The site on this Nocardiaceae acyl carrier protein poses a mixed chemical problem. Its helices present aliphatic side chains and a tyrosine among lysines and carboxylates, so a binder has to cover nonpolar surface while leaving the nearby charges paired or solvated. The structures and outcomes here all come from computational prediction, and real binding may differ.

Target: MTIDDELRAIVAKTTGLQASDLADEDHVHDHLGLSSLDLIAVYGYFEDKYEISISDSEADEVLTLLQLQQLIQSKAAAGSQC

Starting nanobody: QVQLAETGGGLVQPGGARTLSCAASESTVDMVYVGWYRQAPGKPRELVAEILANDLTSYGDSLKGRFTISRDNAANTVNLQMNNLAPEDTALYYCNAIIFRGGRFRKYWGQGTQVTVSS

Numbering is sequential along each chain, with no antibody scheme. At the start, the binder's Tyr33, Ile98 and Phe105 gather around target Tyr45, while its Asp30, Val32 and Phe100 meet target Lys13. CDR2 lies against the target's N-terminal end.

## Variant 1: A53D

Binder Ala53, in CDR2, has no consistent contact with the target. An aspartate here is predicted to be advantageous, and the mutation is carried forward. Asp53 forms a salt bridge with target Lys13, probably helping by giving that charge a second partner alongside binder Asp30.

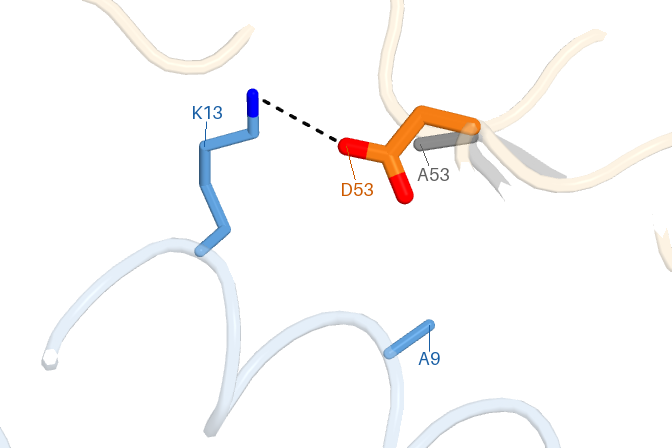
A53D beside target Ala9 and Lys13, with the old side chain in gray, the new one in orange and target residues in blue. The close-ups each come from a single predicted structure, whose polar contacts are dashed; some don't hold up in repeat predictions, and the text doesn't count them.

## Variant 2: V32W

In CDR1, Val32 rests against target Lys13. Against the best design so far, tryptophan is predicted to be severely damaging, so valine stays. The indole reaches target Ala9, Ile10, Lys13 and Tyr45, and binder Lys107 gains a salt bridge to target Glu51. However, binder Asp30 and Phe100 both lose Lys13, suggesting that the bulk disrupts the arrangement around this lysine.

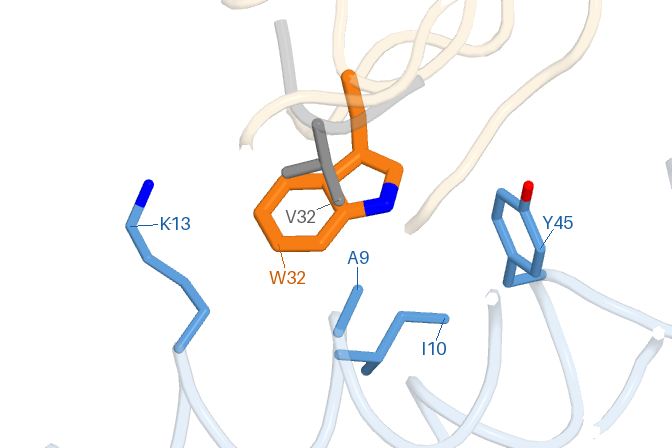
V32W with target Ala9, Ile10, Lys13 and Tyr45.

## Variant 3: Y33N

Binder Tyr33 lies against target Tyr45 and Lys49. Replacing it with asparagine is predicted to be very damaging and is not kept. The variant cannot be placed reliably on the target, so I can only infer that a short amide fails to replace the ring's packing.

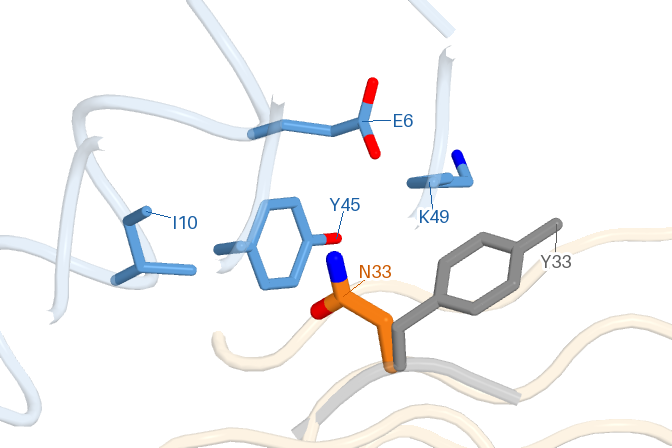
Y33N laid onto the earlier design's pose, with target Glu6, Ile10, Tyr45 and Lys49.

## Variant 4: Y33I

Isoleucine now replaces the same tyrosine beside target Tyr45 and Lys49. This too is predicted to be severely damaging, and Tyr33 remains. Again no dependable pose emerges. Hydrophobicity alone seems insufficient, and the ring's shape, reach or hydroxyl may be needed.

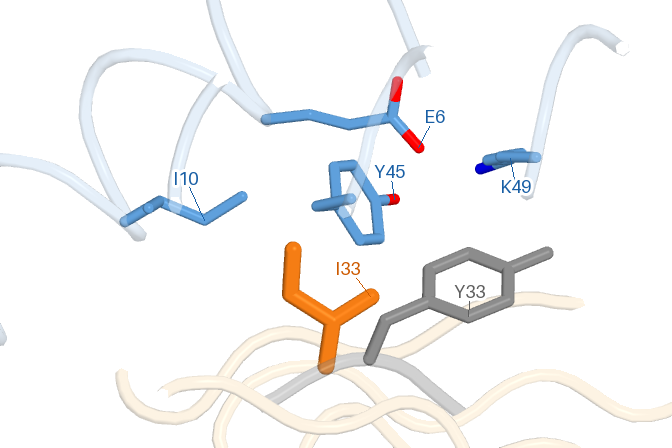
Y33I with target Glu6, Ile10, Tyr45 and Lys49.

## Variant 5: F100D

Phe100 in CDR3 covers target Lys13 and Thr14. The change to aspartate is predicted to be highly damaging and is dropped. Asp100 only grazes Lys13, and binder Asp30 loses its packing there. Binder Phe105 also leaves target Thr14, and binder Lys107 loses its salt bridge to target Asp48. The ring probably helps seat the surrounding loops.

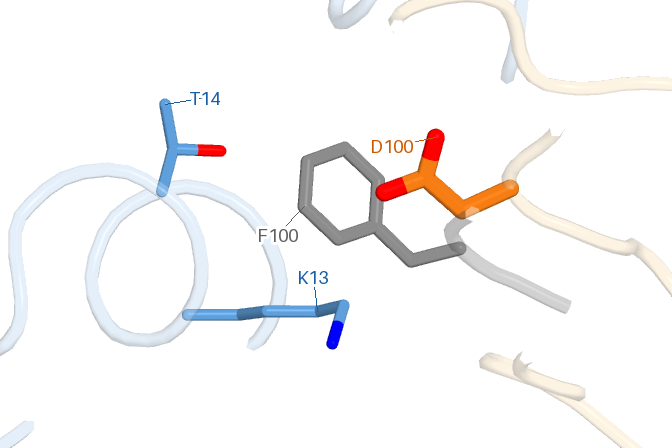
F100D with target Lys13 and Thr14.

## Variant 6: R101L

The neighbouring binder residue, Arg101, makes no persistent target contact. Leucine is predicted to be tolerated, with no real change, so arginine stays. Leu101 does not engage the target either, which likely explains the indifference.

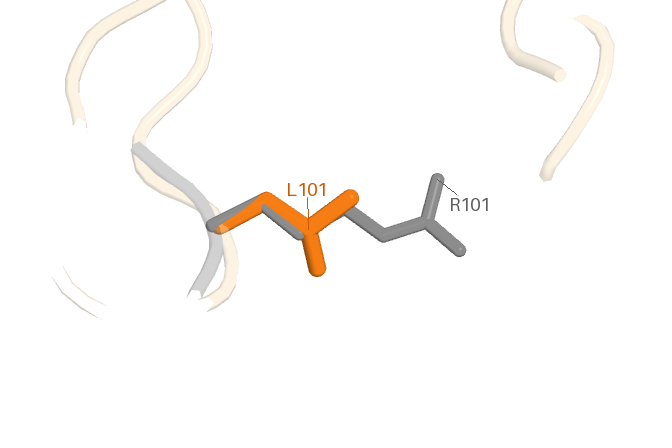
R101L, with no target residue near enough to draw.

## Variant 7: S58G

Binder Ser58 sits against target Met1 and hydrogen bonds to its backbone. Removing the side chain is predicted to be tolerated but brings no gain, and serine is retained. Gly58 hardly reaches Met1, and the salt bridge from binder Lys107 to target Asp48 disappears. Neither interaction appears essential.

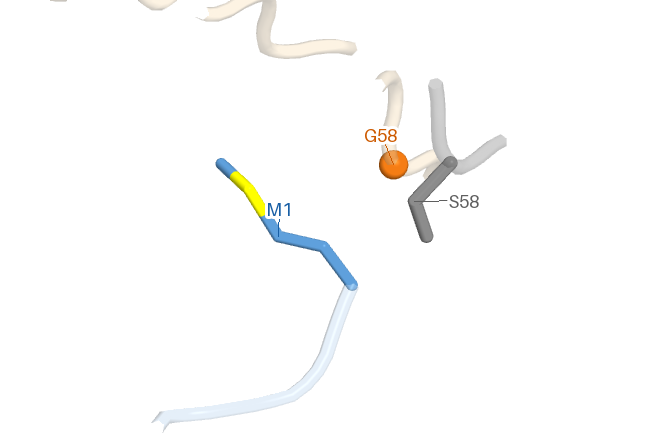
S58G with target Met1.

## Variant 8: L56Y

In the best design so far, Leu56 of CDR2 leans on target Asp5. Tyrosine is predicted to be damaging here and is set aside. It contacts target Met1 and Asp5 and hydrogen bonds to the latter, so the contacts do not explain the setback.

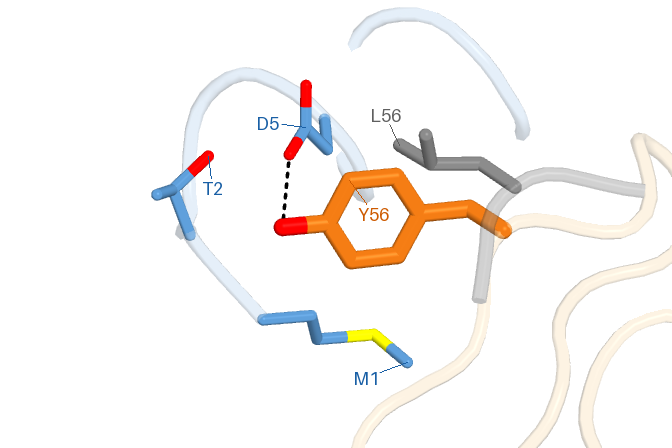
L56Y with target Met1, Thr2 and Asp5.

## Variant 9: L56N

The same leucine, against target Asp5, becomes asparagine. This is predicted to be tolerated, leaving the design about level, and Leu56 stays. Asn56 keeps the contact with Asp5 and adds a hydrogen bond, which may merely repay the cost of desolvating the polar groups.

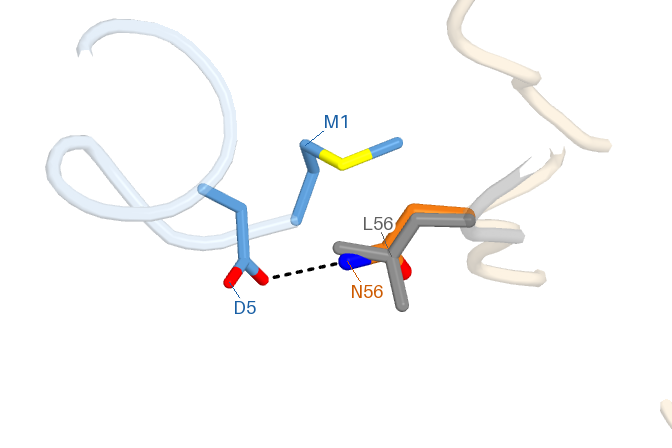
L56N with target Met1 and Asp5.

## Variant 10: G103R

Gly103 in CDR3 only brushes target Ala41. Arginine is predicted to be advantageous and joins A53D in the best design so far. It forms a salt bridge with target Asp38 and a hydrogen bond to the backbone of target Thr14. These links apparently outweigh the loss of binder Phe105's contact with Thr14.

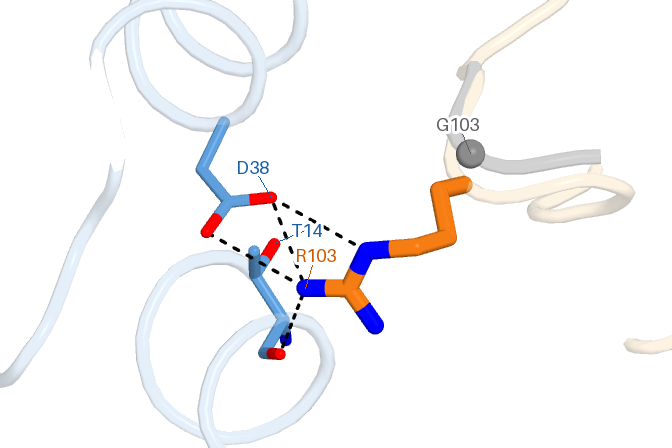
G103R with target Thr14 and Asp38.

## Variant 11: I98F

Binder Ile98 contacts target Tyr45 and Lys49. Enlarging it to phenylalanine is predicted to be advantageous, and this mutation is also kept. The ring holds both contacts and extends to target Asp48, probably filling the space along this helix more completely.

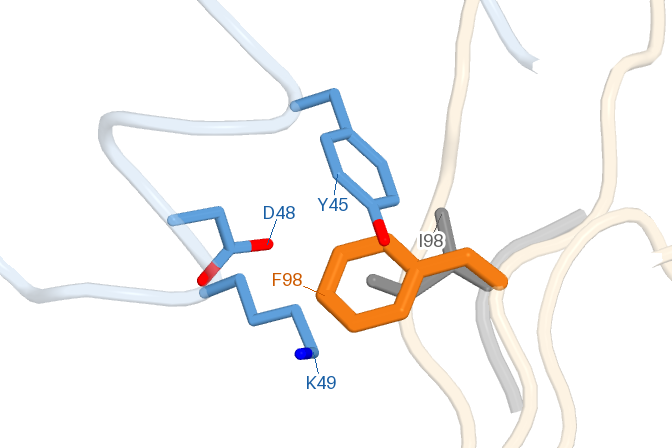
I98F with target Tyr45, Asp48 and Lys49.

## Variant 12: D30Y

Binder Asp30 lies against target Lys13 and pairs with its charge. A tyrosine in its place is predicted to be damaging, so aspartate remains. Tyr30 makes only glancing contact, and binder Asp53 loses its salt bridge too. Depriving Lys13 of both acidic partners is the likely cost.

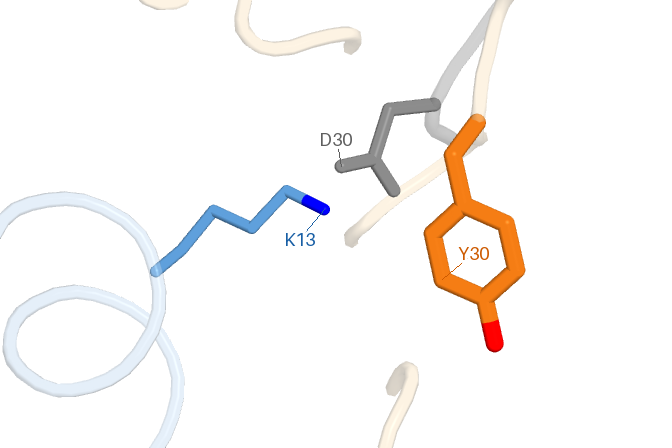
D30Y with target Lys13.

## Variant 13: F100D in a new background

Binder Phe100, still against target Lys13 and Thr14, again becomes aspartate, now with Arg103 and Phe98 present. The mutation is predicted to be damaging and is not adopted. This time Asp100 contacts Lys13 and forms a salt bridge, but binder Asp53 loses its own, and Arg103 loses its hydrogen bond to Thr14. The lysine seems merely to swap partners while the ring's support is lost.

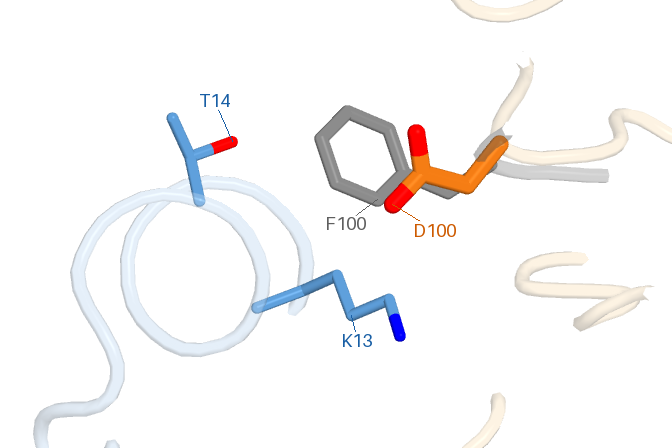
F100D in this background, with target Lys13 and Thr14.

## Variant 14: T57E

Thr57 in CDR2 scarcely touches target Met1. Glutamate is predicted to be tolerated, making little difference, and threonine stays. Glu57 is just as peripheral, so its charge presumably finds nothing useful to do.

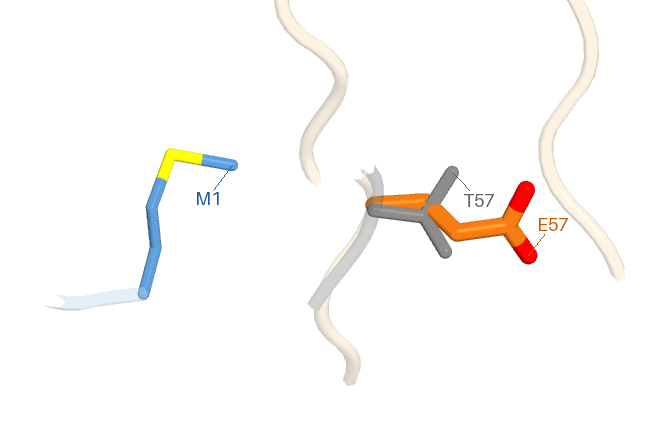
T57E with target Met1.

## Variant 15: F105D

Binder Phe105 nestles among target Ile10, Ala41 and Tyr45. Putting aspartate there is predicted to be severely damaging, and the ring is retained. No reliable pose is found. A carboxylate would probably be costly to bury in this nonpolar patch and would leave much of it uncovered.

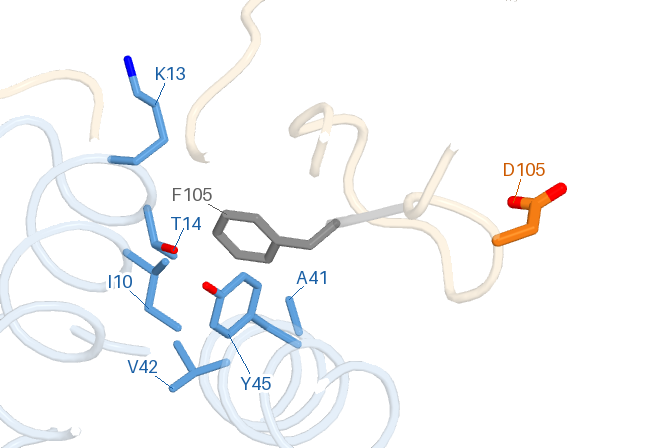
F105D laid onto the earlier design's pose, with target Ile10, Lys13, Thr14, Ala41, Val42 and Tyr45.

## Variant 16: F98N

Binder Phe98 spans target Tyr45, Asp48 and Lys49. Asparagine is predicted to be very damaging, so phenylalanine stays. Asn98 keeps only Tyr45. Across asparagine, isoleucine and phenylalanine, the trend suggests that this position rewards nonpolar surface.

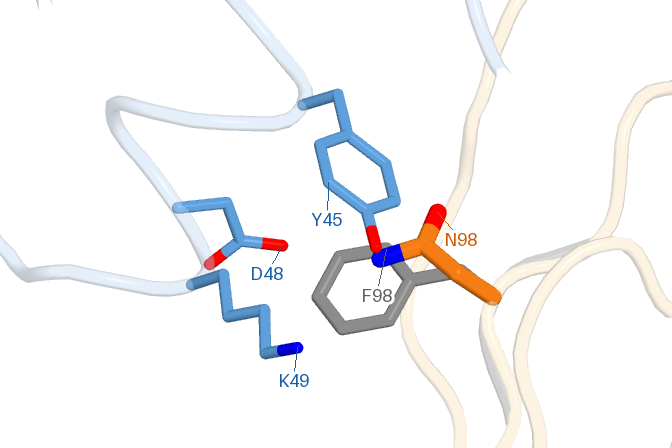
F98N with target Tyr45, Asp48 and Lys49.

## What this target wants

The best design overall combines A53D, I98F and G103R. It is predicted to be far better than the start, with a confidently modelled interface.

Final nanobody: QVQLAETGGGLVQPGGARTLSCAASESTVDMVYVGWYRQAPGKPRELVAEILDNDLTSYGDSLKGRFTISRDNAANTVNLQMNNLAPEDTALYYCNAFIFRGRRFRKYWGQGTQVTVSS

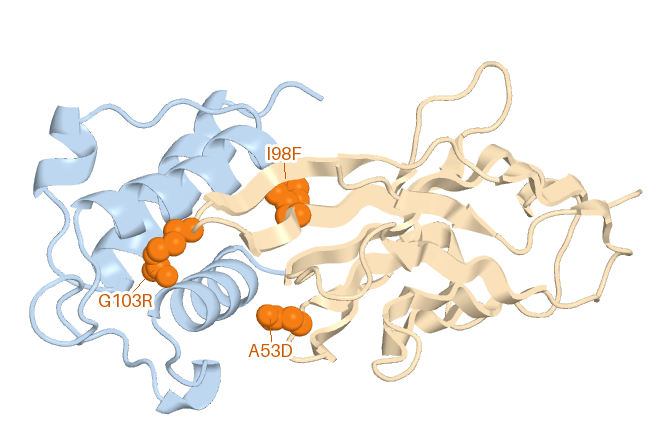
The final complex, with the target pale blue, the binder pale orange and side chains that differ from the start as orange spheres.

The predictions favor an aromatic core around target Tyr45. Binder Tyr33 and Phe98 cover that ring and target Lys49, while binder Phe105 also reaches target Ile10 and Ala41. A second focus is target Lys13, best served by acidic side chains at binder positions 30 and 53, a compact valine at 32 and phenylalanine at 100. At binder position 103, a long, positive arginine adds links to target Asp38 and the Thr14 backbone.

Binder positions 57, 58 and 101 each accept the one substitution tried, and 56 accepts asparagine but not tyrosine. The predictions argue against trading the interface aromatics for small polar residues, or Tyr33 for isoleucine. They also disfavor crowding position 32 or removing the acid at 30, since both changes strip target Lys13 of established partners.